Student: The site on this SH3 domain-containing protein from Acidocella aminolytica includes a tryptophan on a strand. Its sequence is MVNCQVVADHDRSYEAPIFGTVGDVVKIVRREDDEPGWMWCEHSASGLAGWVPEAFLEREDEHSAATLRRNYSAMELTVVVGQSLMMFETVAGWTWCASAEGDAGWVPNHKLATS
The starting nanobody is QVQLQESGGGLVAAGGSLRLSCAASGNIFSIYIMGWYRQAPGKERELVASIISEEFTKYADSVKGRFTISRDNAKNTVYLAMASLKPEDTAVYYCAASKDYIFGFGGPSGKGVDYWGQGTQVTVSS

This is the structural model for those sequences.
């Protein structure tokens, strides 16, 4: 776990994106063309949709069905310049961070600076 | 594999103070979040305060400004300093820990806490 500073504002893109626990079944709808490594998925039980890292999906082939390899939330963290965050995991250009207020979510790497 | 041991509970007059301690032992490097829950008679267990490292804390609205959670990583111990205690704070207080950095204590899986302490009684008399 590493502290960082926000260097550009970020507003979350979705208010209620996909989340689930390891083993949950999802449908892969499409691949992100502009940010490699992300798949737009729909949770089979809840119907919630959102971006999921391809690395976090267990697939048997190129069919749309997959399962989550781990607990996951697609929630992005809304942050402002100068805010301090704790960084946990980086994947495909985004980092899962936590704020001092106890909120957590993805922040684009280019909006963060570490010392 | 993780054991949590509370101490510091007891009887105190309204307006008084107590400091709870929770020592963690075992395979503690995987712990993401620690905190305190409480359960009053006839009520559901509720989150009181949580901490992710020394600087990242969260509090229930009912205790904000009166309670302070802190963590000593060298001793693997979490503290709850309780001040300006009210009779409504009377409860069994439980230390809690989780490895889940996605959902912390809350989450859709229905089990947000991985490890519980045995609980310590706090009683605030009027």
């Amino acid at each position: 776990m590493v502290n960082c500073q926000v260097v550009a504002d970020h507003d979350r893109s979705y208010e209620a994106p996909i989340f689930g626990t390891v083993g949950d079944v999802v449908k892969i709808v499409r691949r992100e063309d502009d940010e490699p490594g992300w798949m737009w998925c729909e949770h089979s039980a809840s119907g919630l949709a959102g971006w999921v890292p391809e690395a976090f999906l267990e697939r048997e082939d190129e069919h749309s069905a997959a399962t989550l390899r781990r607990n996951y939330s697609a929630m992005e963290l809304t942050v402002v310049v100068g805010q301090s965050l704790m960084m946990f995991e980086t994947v495909a250009g985004w980092t899962w961070c936590a704020s001092a207020e106890g909120d957590a979510g993805w922040v684009p790497n280019h909006k963060l600076a570490t010392s | 594999q993780v054991q949590l041991q509370e101490s510091g509970g007891g009887l105190v007059a309204a307006g008084g103070s107590l400091r709870l301690s929770c020592a963690a032992s075992g395979n503690i490097f995987s712990i993401y979040i620690m905190g305190w829950y409480r359960q009053a008679p006839g009520k559901e267990r509720e989150l009181v305060a949580s901490i992710i490292s020394e600087e990242f804390t969260k509090y229930a609205d009912s205790v904000k400004g009166r309670f302070t959670i802190s963590r000593d990583n060298a001793k693997n111990t979490v503290y709850l300093a309780m001040a300006s205690l009210k009779p409504e704070d009377t409860a069994v207080y439980y230390c809690a820990a989780s490895k889940d950095y996605i959902f912390g204590f809350g989450g859709p899986s229905g089990k947000g806490v991985d490890y519980w302490g045995q609980g310590t009684q706090v009683t605030v008399s009027s």

Tutor: That is target W96. Numbering runs sequentially along each chain, and every swap is in the binder. All structures and outcomes here are model predictions, plausible but untested.

Student: Does the binder bind better with Y101->H, F103->L and P108->I?

Tutor: No, it is predicted to bind worse. In CDR3, Y101 hydrogen-bonds to target R70 and E89 and rests against F88 and W96, while F103 meets target F19, G20 and N71. Shrinking both may loosen that fit, though the variant has no reliable placement.

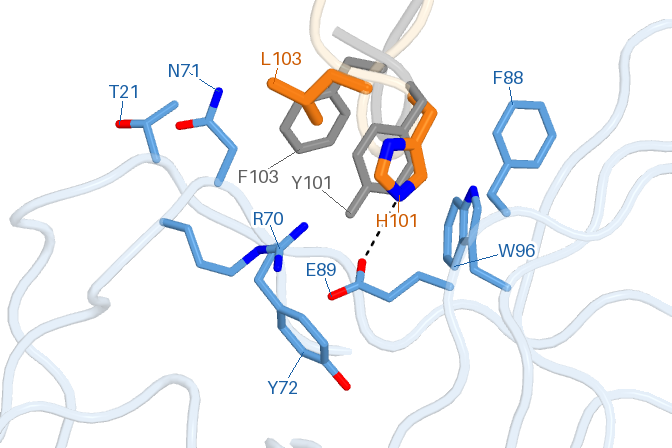
Y101->H and F103->L near target R70, N71, F88 and W96, with old side chains gray, new ones orange and target residues blue. Dashes in these pictures mark polar contacts in a single prediction; only those that persist from model to model count as bonds in the text.

Student: Should I prioritize K99->P with Y101->I?

Tutor: No, predicted binding falls. K99 has no lasting target contact, but proline could constrain CDR3. Isoleucine cannot make tyrosine's side-chain hydrogen bonds. Neither swap can be blamed alone.

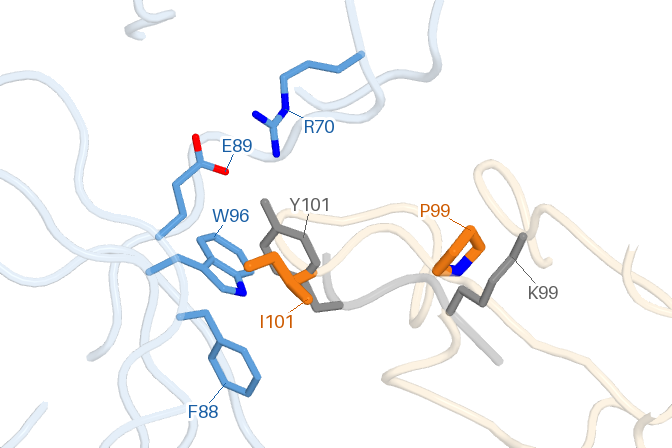
K99->P and Y101->I, with target R70, F88, E89 and W96.

Student: Is the variant with T57->V and F103->Y tighter or looser than the baseline?

Tutor: Looser, by prediction. T57 in CDR2 only grazes target A100 and E101. An added hydroxyl at binder 103 may sit poorly near target F19, but the variant's position is too uncertain to tell.

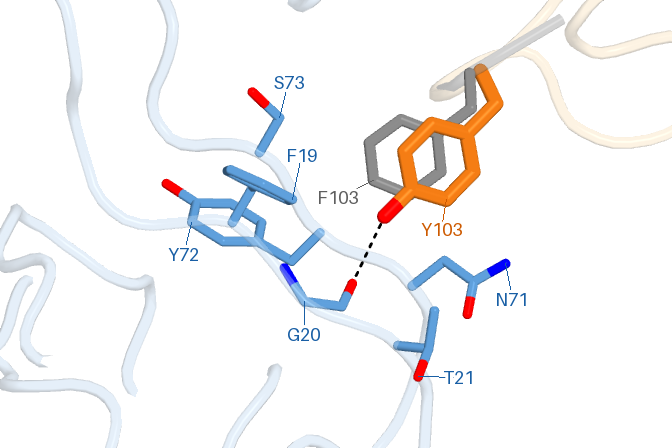
F103->Y near target F19, G20 and N71.

Student: Any benefit from D100->Y, Y101->F and I102->V?

Tutor: None, they are a predicted liability. D100 hydrogen-bonds to target N71, and I102 lies against target N71, Y72, S73 and W96. Together the swaps remove polar groups and shorten I102, possibly weakening the loop's hold.

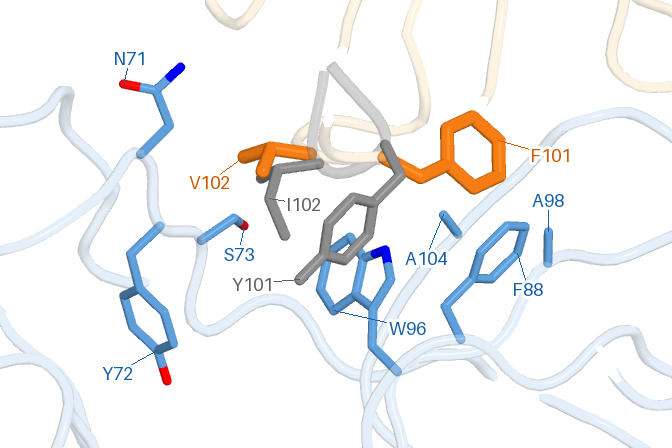
Y101->F and I102->V near target N71, Y72, F88 and W96.

Student: How is binding affected by D100->G, I102->Y and P108->T?

Tutor: Negatively, in the model. Glycine gives up the side chain that bonds to target N71, and tyrosine may crowd target Y72. P108 has no steady partner, though replacing it could relax the loop.

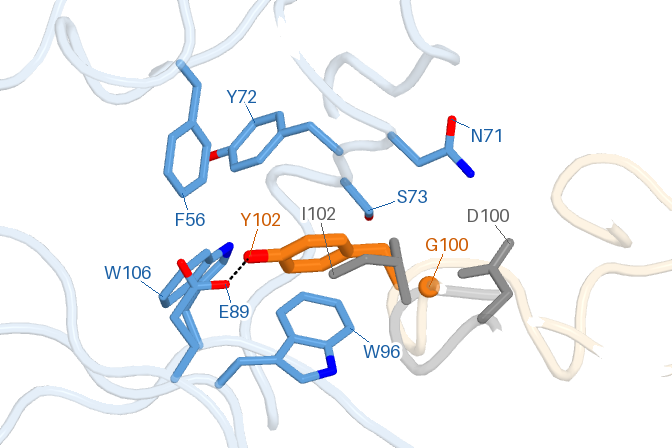
D100->G and I102->Y near target N71, Y72, S73 and W96.

Student: Do F56->Y and Y101->V improve binding?

Tutor: No, expected binding is worse. F56 in CDR2 nestles against target L85, M86, S99 and A100, a largely nonpolar patch that may not suit a hydroxyl. Valine also offers less surface to target F88. The variant finds no dependable fit.

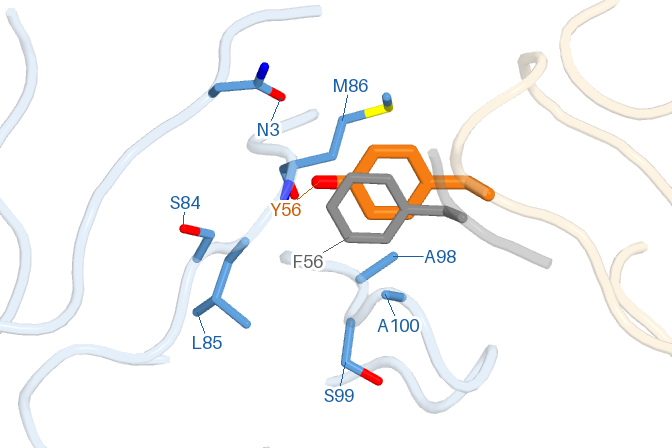
F56->Y near target L85, M86, S99 and A100.

Student: Are I52->L, S53->V and Y101->N worth prioritizing?

Tutor: No, computed binding drops. In CDR2, I52 leans on target M86, which S53 just brushes. Small, polar asparagine seems a poor partner for target F88 and W96, but its effect is not isolated.

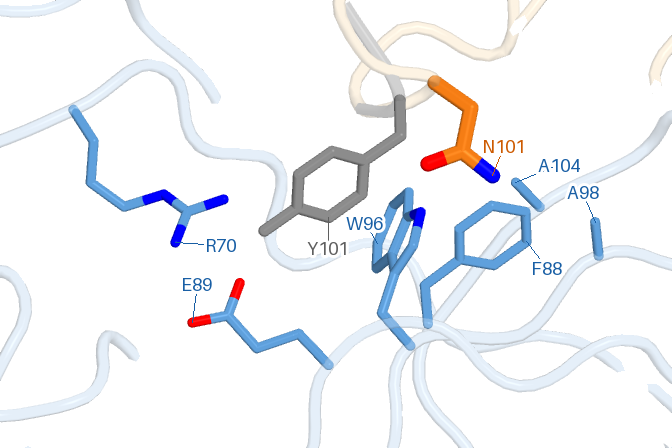
Y101->N near target R70, F88, E89 and W96.

Student: Tighter or looser with I52->L, Y101->I and F105->W?

Tutor: Tighter, the model predicts, so this becomes the baseline. L52 reaches target M1 and F88 as well as M86. I101 loses the bonds to target R70 and E89 but keeps contact with F88 and W96, including the backbone hydrogen bond to W96.

F105 had no steady partner. W105, whose ring carries an NH that phenylalanine lacks, hydrogen-bonds to the backbone of target S99, lies against A100 and G102, and bonds backbone to backbone with G102. Binder K58 gains a bond to target E101's backbone, while binder I102 leaves target W96 and binder F103 leaves target G20 and N71.

I52->L and Y101->I each appeared in a losing variant, so W105 is a tempting explanation, but it is never tested alone.

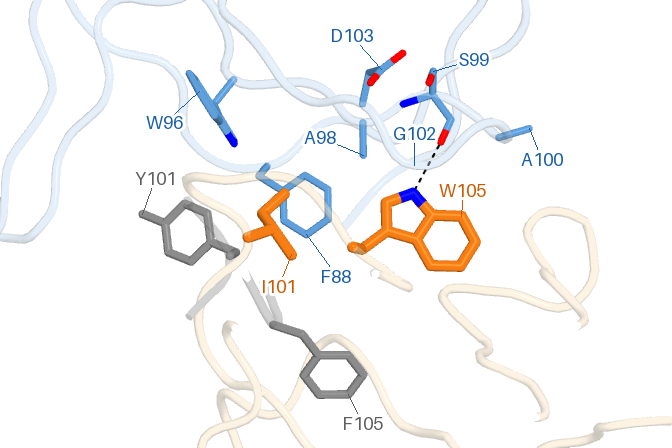
Y101->I and F105->W near target F88, W96, S99, A100 and G102.

Student: Is there any gain from L52->Q and K58->H?

Tutor: None, they are a large predicted liability. Glutamine brings a polar amide to greasy target M1, M86 and F88, and histidine may be too short to reach target E101's backbone.

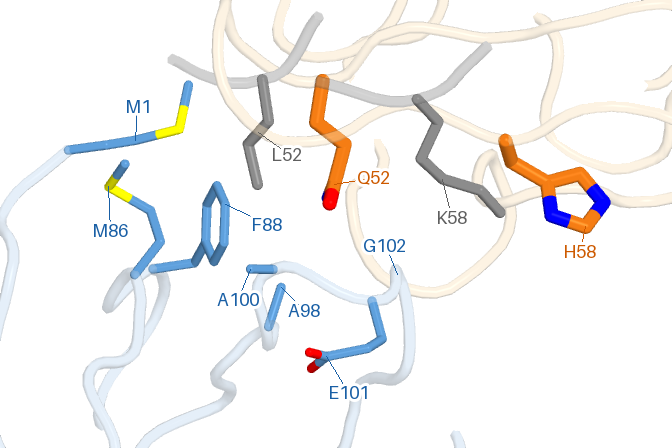
L52->Q and K58->H near target M1, M86, F88 and E101.

Student: What do L52->H and G104->R do to binding?

Tutor: They lower it sharply, by prediction. Histidine again puts polarity on that greasy patch. G104 in CDR3 skims target G102, D103 and A104, where arginine may lack room.

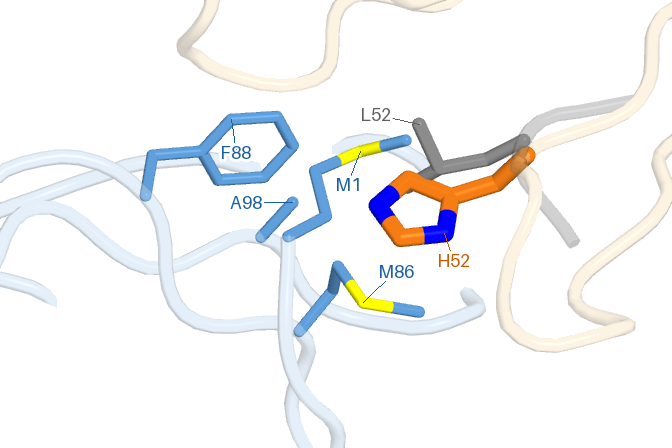
L52->H, laid onto the earlier design's pose, near target M1, M86 and F88.

Student: Is binding better with F56->L, D100->W and I101->L?

Tutor: No, it is modelled as far worse. Leucine replaces the flat ring against target L85, S99 and A100, and tryptophan replaces the small carboxylate bonded to target N71. The branching at binder 101 shifts too. Any of these could spoil the fit.

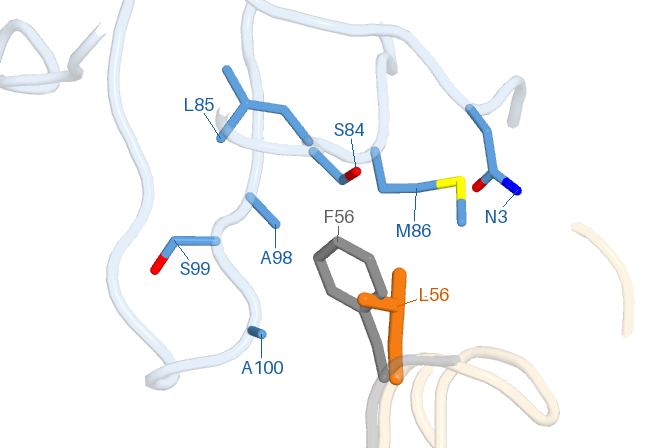
F56->L, laid onto the earlier design's pose, near target L85, S99 and A100.

Student: Should Y32->E, F56->N and D100->N be a priority?

Tutor: No, predicted binding falls steeply. Y32 in CDR1 covers target M1 and F88. Making it charged and F56 polar probably sacrifices nonpolar contact, while asparagine at binder 100 could in principle still hydrogen-bond.

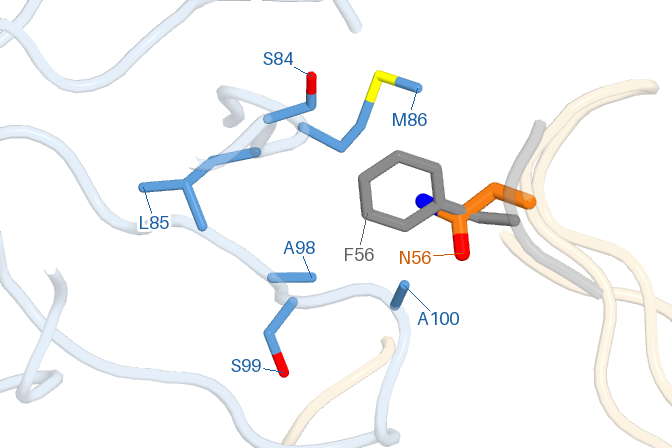
F56->N, laid onto the earlier design's pose, near target L85, S99 and A100.

Student: Against the baseline, is I101->L with I102->D tighter or looser?

Tutor: Much looser, in the model. Aspartate might bury a charge against target N71, Y72 and S73, and leucine may fit target F88 and W96 differently. No credible complex emerges to separate the two.

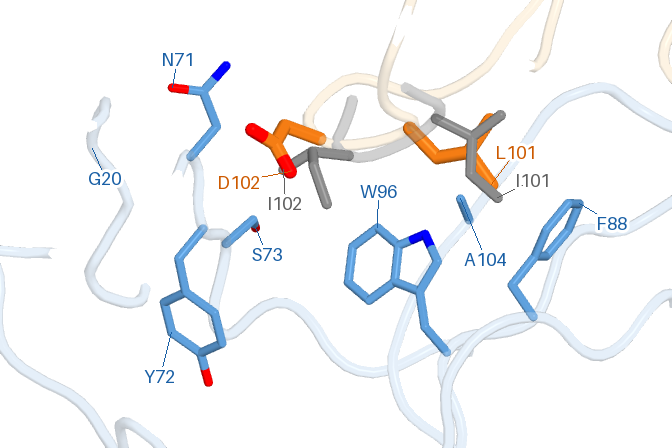
I101->L and I102->D near target N71, Y72, F88 and W96.

Student: Any benefit from I102->T and S109->N?

Tutor: Yes, a predicted benefit, and both join the baseline. T102 stays against target N71 and Y72 but loses S73. Threonine keeps isoleucine's branching and adds a hydroxyl, which may suit this partly polar loop. Binder 109 makes no steady contact either way, and I101 stops pressing against target W96. The contacts don't explain the gain.

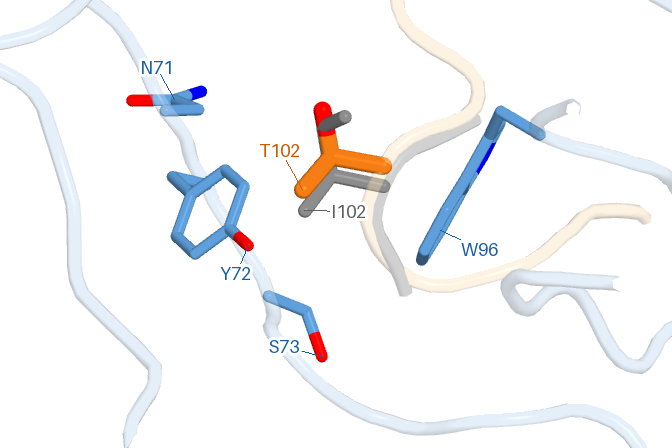
I102->T near target N71, Y72, S73 and W96.

Student: How does binding respond to F103->K and G104->L?

Tutor: Very negatively, by prediction. F103 now lies against target F19 and N71, and lysine trades that ring for a flexible, charged chain. Leucine adds bulk where glycine passes close to target A104. Either could displace CDR3.

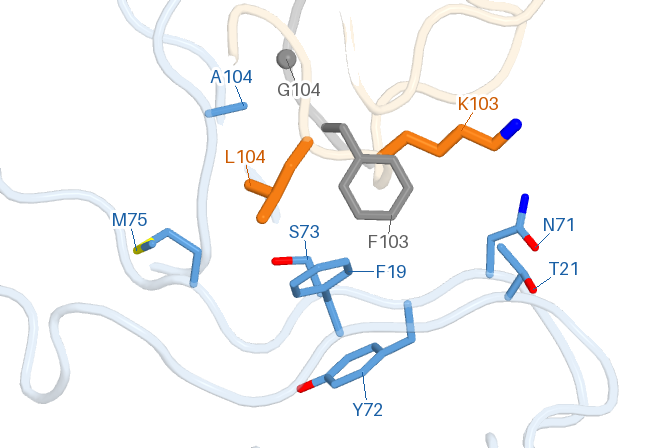
F103->K and G104->L near target F19, N71 and A104.

Student: Which design comes out best?

Tutor: The one carrying I52->L, Y101->I, I102->T, F105->W and S109->N. It is predicted to bind far better than the start, with moderate confidence in its interface. Its sequence is QVQLQESGGGLVAAGGSLRLSCAASGNIFSIYIMGWYRQAPGKERELVASILSEEFTKYADSVKGRFTISRDNAKNTVYLAMASLKPEDTAVYYCAASKDITFGWGGPNGKGVDYWGQGTQVTVSS

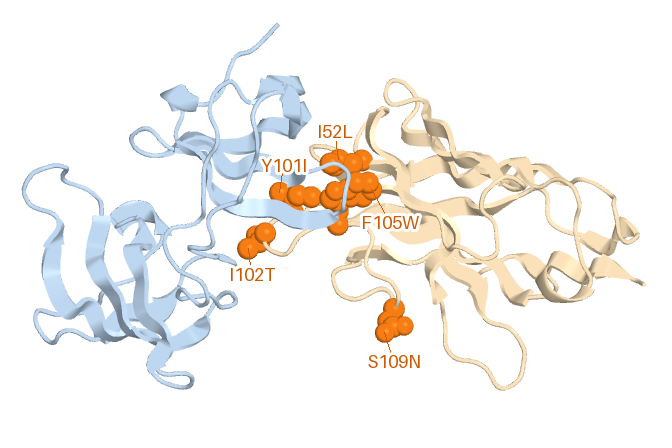
The final complex, with the target pale blue, the binder pale orange and side chains that differ from the start as orange spheres.

Student: So what does this target want?

Tutor: The predictions favor nonpolar cover for its strands: binder Y32 and I101 on target F88, binder L52 on target M1, M86 and F88, and the ring of binder F56 by target L85 and A100. They also favor binder W105 against target S99, A100 and G102, binder F103 against target F19, and small, neutral binder T102 beside target N71 and Y72.

Hydrogen bonds run from binder E55 to target N3, binder K58 to target E101's backbone, binder D100 to target N71, and binder I101's backbone to target W96.

The predictions disfavor polar replacements at binder 52 and 56, charge at 32, 102 or 103, bulk at 104, and replacing D100. Since swaps always come in groups, each of these preferences is an inference.